# Substitutions in a minibinder against the mini-circle protein

Target, the mini-circle protein from the Terrabacteria group: MTQITVDEQGRPEPPAIADEPDTLLGFLNFLRATIAWKTDGLTDEQLSVSLPPSTMTLGGLLSHLAYAENFWFNSTIGRKEPIEPFLSADWEADRDYDWTSASERTGDELRALWKRSIEHSTKLIDGLLEYQPGAMEAAHGPEGRRVSLRWVLTHMIEEYARHAGHADLIRERIDGLVGE

Starting minibinder, 66 residues: MRVISPQEMAKKYLMILLLPRKSERLRALEAEIAAAQTEEERRQWRMIYRIVRRWPGNGGDDAAAQ

Predicted structure:
């Protein structure tokens, strides 16, 4: 019957013909795998390289994407408290804590944090799709800022795609790795 | 008993791919091969294993072992 397709870089490819949730998740997961590829095997020093005048780094991207995963799926859709370290962060003291806190962590810790955020996202999404009729359209979030799962999935694809482009260039600067 | 769907397999594989070390990824894939409930599933995990084993992308702990 059906099988997954994996590319030369080990990334699971989006299904070419599938329903909407599987198509959107396929693209999100492909981009998650792309970030994993572009950040793999780097030292803490390499994860701190930027392309001036930008201060963006691959380590910062991992931390930021972990935060974005947790904020949109876990907190906005799921109405749950953020995972650590975001729960205990002093956001008033540092509005960019999701980015700036990356320097406090090793690459392994950043990768683990990001993986943990994706685990929370996946558990939430799977539960909604299995048990809630109309899961893609249902309104979630605080009054006045409601979004659907469809919207969040689409926004996270946008979020990942933009940052994958940043990661491509930063990684090329670090060690010459190219490809999309 | 459940027959794994392609979507479930892709999700399991993503979680494996996110493990920080190639050796951890390969061990997790070996566990999936051993646990596979159908020959079709087992063949797919073996195919993935061969791809991951050959992929040179580690600058870290296990690159020299390849």
């Amino acid at each position: 019957m059906t099988q997954i397709t994996v590319d030369e870089q080990g990334r699971p490819e989006p299904p070419a013909i599938a329903d909407e949730p599987d198509t959107l998740l396929g693209f999100l997961n492909f981009l998650r795998a792309t970030i994993a590829w572009k950040t793999d095997g780097l030292t803490d020093e390499q994860l701190s390289v930027s392309l001036p005048p930008s201060t963006m780094t691959l380590g910062g991207l991992l931390s930021h994407l972990a935060y974005a995963e947790n904020f949109w799926f876990n907190s906005t859709i799921g109405r749950k408290e953020p995972i650590e370290p975001f729960l205990s962060a002093d956001w008033e003291a540092d509005r960019d804590y999701d980015w700036t806190s990356a320097s406090e962590r090793t690459g392994d810790e950043l990768r683990a944090l990001w993986k943990r955020s994706i685990e929370h996202s996946t558990k939430l999404i799977d539960g909604l799709l299995e048990y809630q009729p109309g899961a893609m359209e249902a309104a979630h979030g605080p009054e006045g800022r409601r979004v659907s799962l469809r919207w969040v999935l689409t926004h996270m694809i946008e979020e990942y795609a933009r940052h994958a482009g940043h990661a491509d260039l930063i990684r090329e600067r670090i060690d010459g790795l190219v490809g999309e | 008993m459940r027959v794994i769907s392609p979507q479930e397999m892709a999700k399991k594989y993503l979680m494996i791919l996110l493990l920080p070390r190639k050796s951890e990824r390969l061990r997790a894939l070996e566990a999936e091969i051993a646990a596979a409930q159908t020959e079709e599933e087992r063949r797919q995990w073996r195919m993935i294993y061969r791809i991951v084993r050959r992929w040179p992308g580690n600058g870290g702990d296990d690159a020299a072992a390849q």

The site comprised the target's N-terminal segment, including Ile4 and Val6, and an adjoining helical face. On that face, nonpolar residues such as Ala33, Trp114 and Ile118 lay among charged ones, including Asp40, Asp108, Lys115 and Asp126. The binder engaged the site through its first helix, with further contacts from its strand, loops and other helices.

All structures and outcomes were computational predictions, and none was tested experimentally. Each variant was made from, and compared with, the baseline, meaning the best design up to that point.

## The first helix and surrounding contacts

R25M/N58S was predicted to bind far more weakly than the starting design. Arg25, in the binder's second helix, had formed a salt bridge with target Asp40, which binder loop residue Asn58 only grazed. Methionine cannot keep that charge pairing, a plausible cost, but the variant had no reliable pose and the two effects could not be separated.

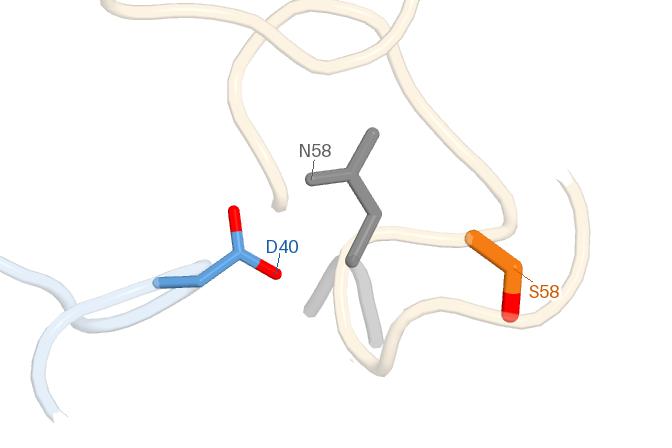
N58S beside target Asp40, with the old side chain in gray, the new one in orange and the target in blue. The close-ups each come from a single predicted structure, whose polar contacts are dashed; only those that persist from model to model count as bonds in the text.

L17D/P20I was far inferior by the score. Binder Leu17, in the first helix, had lightly touched target residues including Pro12 and Ala33, while Pro20, in the following loop, had brushed target Asp40 and Asp108. These marginal contacts did not explain the drop, and the new binding mode was uncertain. Partly burying a charge or loosening the loop may have contributed.

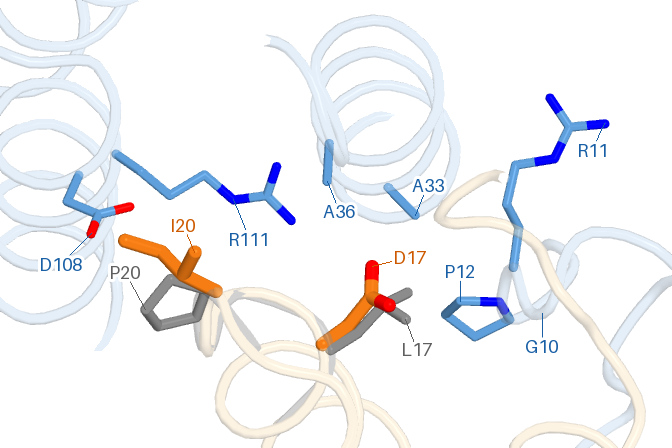
L17D/P20I laid onto the earlier pose, near target Pro12, Ala33, Asp108 and Arg111.

L18M/E40M was predicted to diminish binding. Leu18, in the binder's first helix, had rested against target Trp114, Lys115 and Ile118, whereas Glu40, in its third helix, scarcely reached the target. A more flexible methionine may have suited the leucine's site less well, although neither substitution was isolated and no dependable complex emerged.

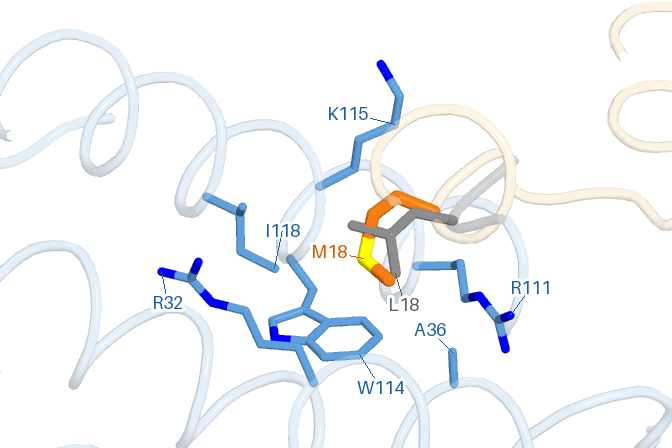
L18M among target Trp114, Lys115 and Ile118.

L14Q was predicted to bind more weakly. In the binder's first helix, Leu14 had lain against target Asn29, Arg32 and Ala33. The variant could not be placed with confidence, but a polar amide was probably a poor replacement for nonpolar packing.

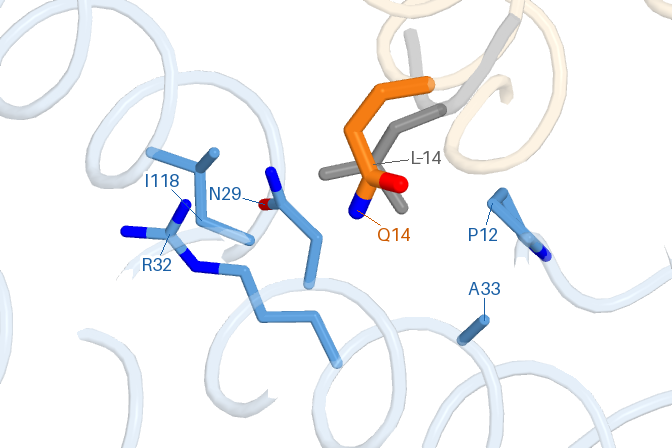
L14Q with target Asn29, Arg32 and Ala33.

I48E was predicted to diminish binding sharply. Ile48, in the binder's third helix, had covered target Ile4 and Val6. These hydrocarbon side chains offer a carboxylate nothing in exchange for lost water, a likely explanation, though the variant's pose remained unresolved.

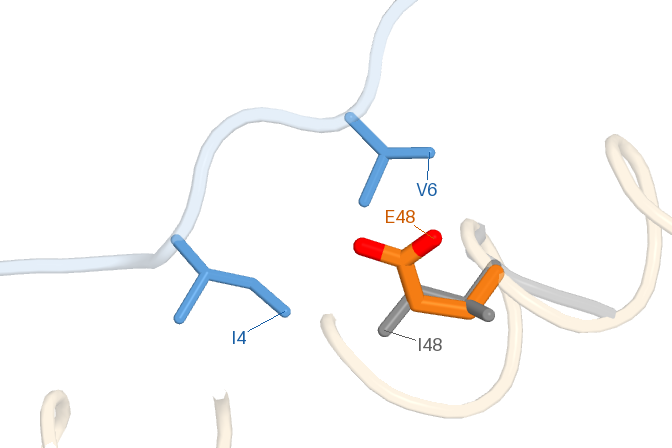
I48E laid onto the earlier pose, beside target Ile4 and Val6.

R25M alone was inferior by the score and gave no trustworthy pose. Binder Arg25 had paired with target Asp40 while lying close to the like charge of target Arg111, and the attraction apparently outweighed any repulsion. The loss was smaller than for R25M/N58S, suggesting that N58S had added to it in that combination.

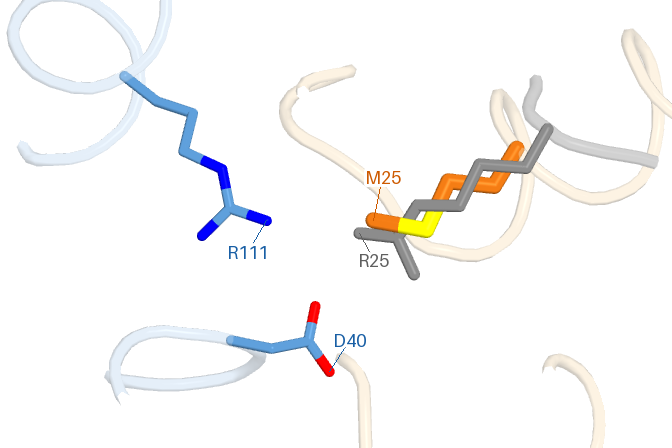
R25M near target Asp40 and Arg111.

Weaker binding was also predicted for L14V/M15Q, whose placement was uncertain. Valine is shorter than leucine and less favorable in a helix, so it may have fitted poorly against target Asn29, Arg32 and Ala33. Replacing the neighboring binder Met15, which had leaned on target Glu119, could also have contributed.

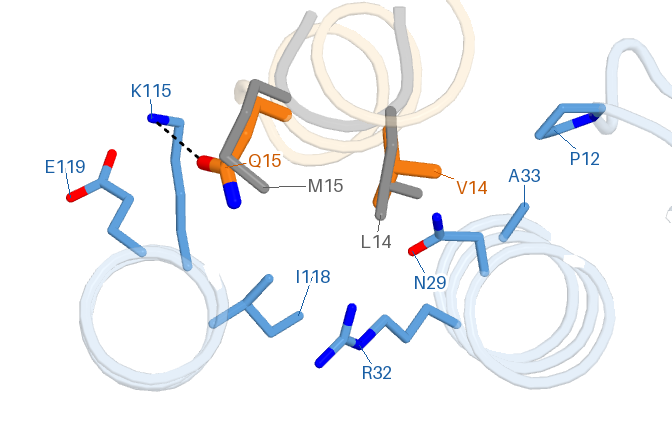
L14V/M15Q with target Asn29, Arg32, Ala33 and Glu119.

N58L left predicted binding essentially unchanged. This binder loop position exchanged a glancing contact with target Asp40 for packing against target Gly41, evidently with little net benefit. The starting design remained the baseline.

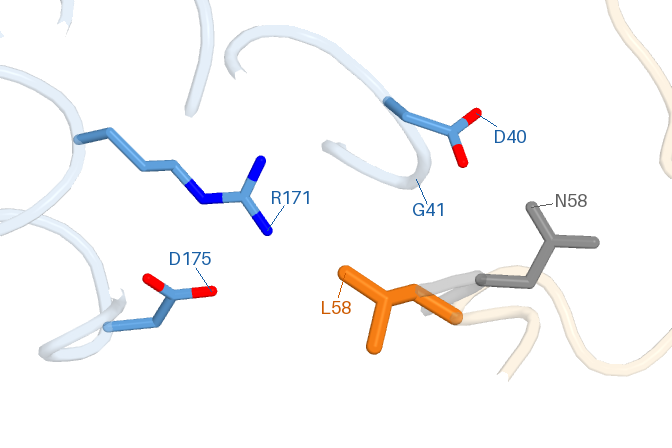
N58L beside target Asp40 and Gly41.

## The surface around target Lys115 and the binder strand

L19D was predicted to boost binding and became the baseline. Leu19, in the loop after the binder's first helix, had packed against target Lys115, and aspartate instead formed a salt bridge with it, the probable source of the gain. Binder Pro20 also settled against target Asp108 and Arg111. Farther away, binder Ile48 and Ile51 lost their packing with target Val6, and Ile51 met target Gly10.

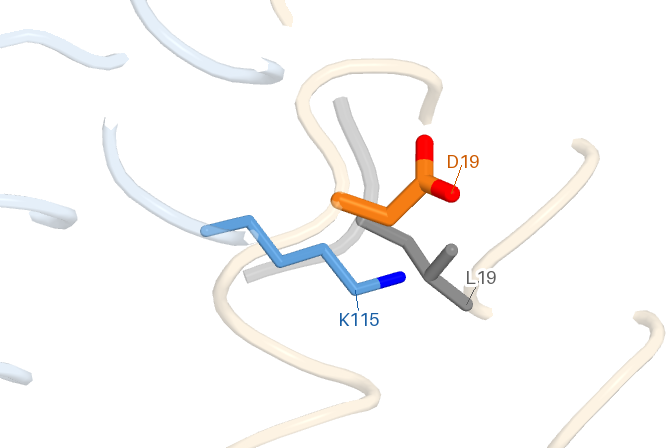
L19D with target Lys115.

S5L/M15F was predicted to bind far more tightly, and both substitutions joined L19D in the baseline. Ser5, in the binder's strand, had made no stable target contact, whereas Leu5 formed a backbone hydrogen bond with target Ile4 and packed against target Val6. Binder Val3 also paired its backbone with Val6, as in a β-sheet, although binder Pro6, Gln7 and Met9 gave up some packing.

In the binder's first helix, Met15 had contacted target Lys115 and Glu119. Phe15 kept both, extended to target Ile118 and Thr122, and hydrogen-bonded through its backbone to Lys115. Strand pairing and the broader aromatic surface were both plausible contributors, but their shares were not separated.

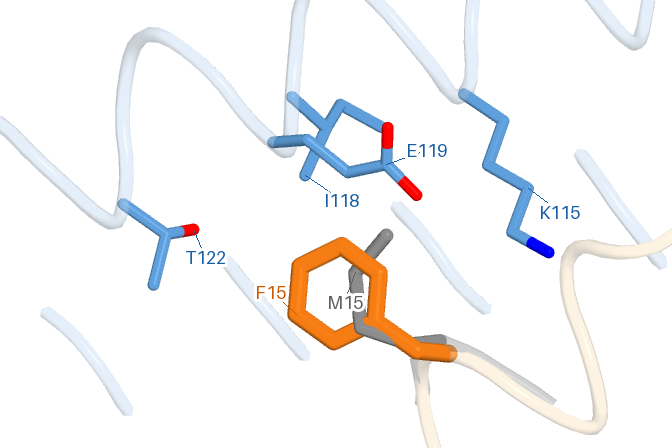
M15F among target Lys115, Ile118, Glu119 and Thr122.

## Binder loops, strand and first helix

R21Y/W55T, which altered two binder loops, was far inferior by the score. Trp55 had spread across target Ala36, Trp37 and Asp40 and hydrogen-bonded to the backbone of target Gln9, which the small threonine hardly reached. Tyr21 gained packing and a hydrogen bond with target Asp108, only grazed by Arg21, while binder Lys11 lost its salt bridge to target Asp126. Removal of the large indole seemed the likelier cause, but was not tested alone.

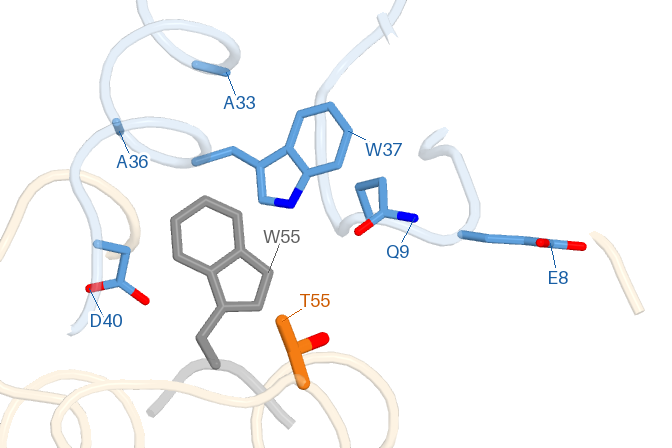
W55T with target Gln9, Ala36, Trp37 and Asp40.

For L5N/L18Y, much weaker binding was predicted. Binder Asn5 made no lasting target contact, and the backbone pairing with target Ile4 and Val6 disappeared. Binder Tyr18 retained the leucine's contacts and added target Arg32. This pattern pointed toward the strand, although a cost from the bulkier tyrosine could not be excluded.

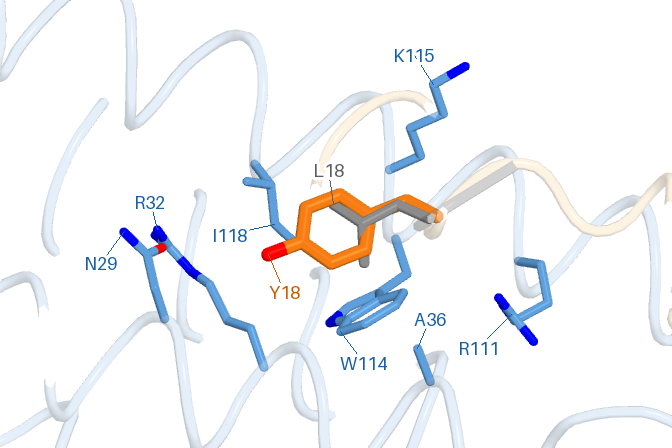
L18Y among target Arg32, Trp114, Lys115 and Ile118.

L5F was predicted to diminish binding. Binder Phe5 preserved the backbone bond to target Ile4 and the packing with target Val6, so local contacts did not explain the result. Elsewhere, binder Gln7 lost its packing with target Ile4, and binder Phe15 and Leu18 lost backbone hydrogen bonds to target Lys115 and Arg111, respectively. The larger ring may have shifted the seating of the first helix.

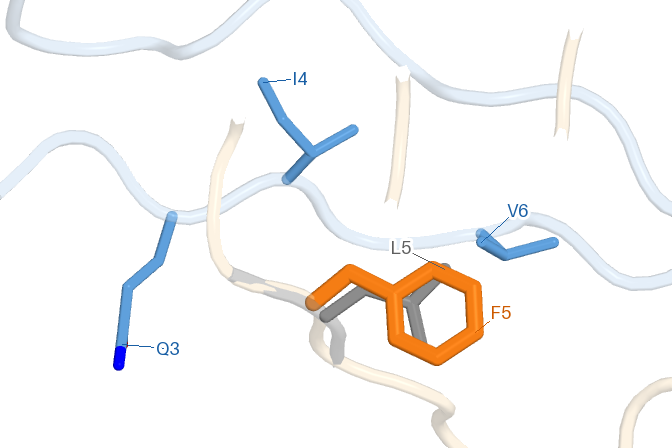
L5F beside target Gln3, Ile4 and Val6.

A large loss of predicted binding followed L14G/W55Y. Binder Gly14, lacking a side chain, left target Asn29 and Ala33 without their packing partner and may have destabilized its own helix. Binder Tyr55 rested on target Gln9 but reproduced neither the tryptophan's hydrogen bond nor its coverage of target Ala36, Trp37 and Asp40. Either substitution could have been responsible, and new contacts elsewhere did not compensate.

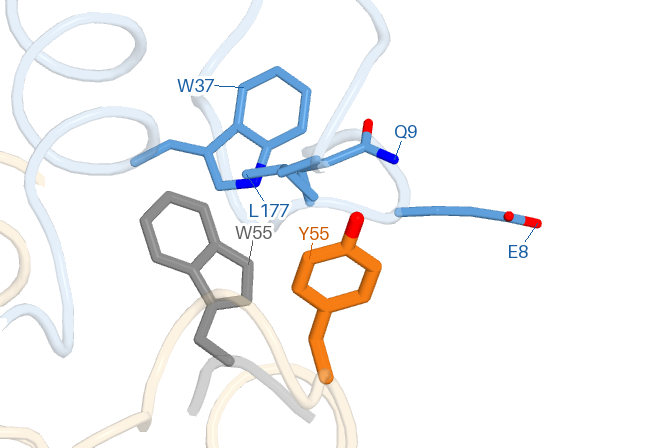
W55Y near target Glu8, Gln9 and Trp37, with the old binder laid onto the new pose.

## Contacts with target Asp22 and Asp40

Q7R was about equal to the baseline by the score and was not retained. At the start of the binder's first helix, arginine replaced a hydrogen bond to target Asp22 with a salt bridge and packing. It kept the backbone bond to target Thr2 but no longer packed against Thr2 or Ile4, so the gains and losses may have cancelled.

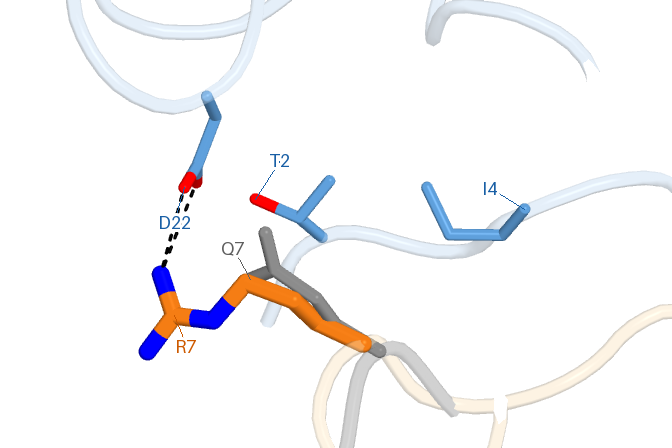
Q7R with target Thr2, Ile4 and Asp22.

Q7L/W55R was predicted to bind more weakly. Binder Leu7 lay against target Asp22 without the glutamine's hydrogen bond. Binder Arg55 kept contacts with target Gln9 and Trp37 and formed a salt bridge with target Asp40, but lost packing with Ala36. Binder Arg21 gained a salt bridge to target Asp108, while binder Lys11, Pro56 and Gly57 lost contacts. The new charge pairs apparently did not offset these losses, though neither substitution was examined alone.

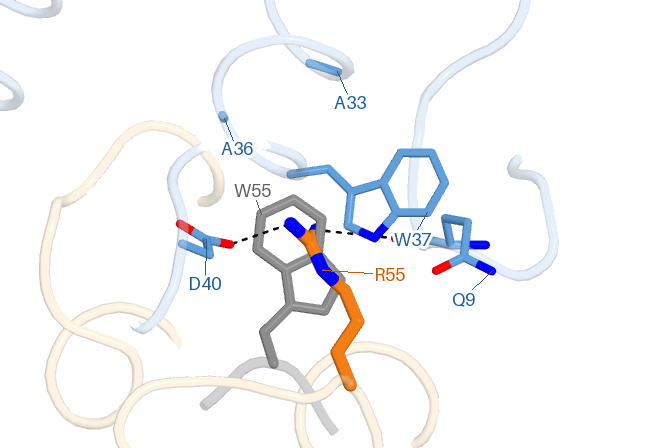
W55R among target Gln9, Ala36, Trp37 and Asp40.

## The interface as a whole

The best design carried S5L/M15F/L19D. Its interface was modelled with confidence, and it was predicted to bind far more tightly than the starting design.

Final sequence: MRVILPQEMAKKYLFILLDPRKSERLRALEAEIAAAQTEEERRQWRMIYRIVRRWPGNGGDDAAAQ

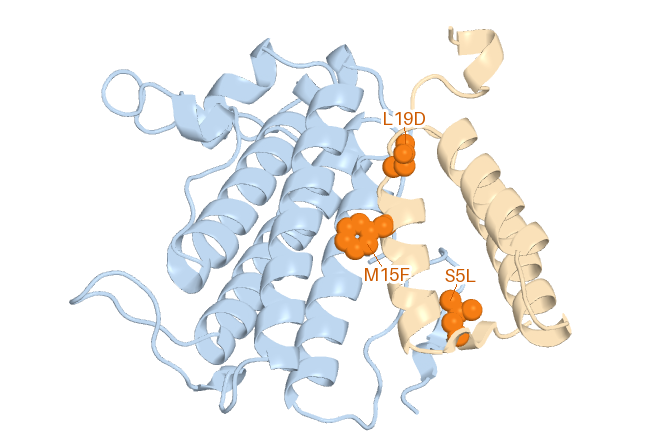
The final complex, with the target in pale blue, the binder in pale orange and side chains that differ from the start as orange spheres.

The predictions favored a binder that paired with the target's N-terminal strand while covering its helical face. Binder Val3 and Leu5 supplied the pairing, with leucine preferred to phenylalanine at position 5, and nonpolar Ile48 packed against target Val6. The helical face was best served by hydrophobic binder residues Leu14, Phe15, Leu18 and Trp55, although the evidence for the last three came from paired substitutions. Charge was favored where it met a complementary partner, with binder Asp19 opposite target Lys115 and binder Arg25 opposite target Asp40. Binder positions 7 and 58 tolerated arginine and leucine, respectively, without benefit.

The predictions argued against glutamine at binder position 14, glutamate at 48 and removal of the charge at 25. Less directly, they disfavored small side chains at 14, polar ones at 5 and replacement of Trp55, even when the variant gained contacts elsewhere.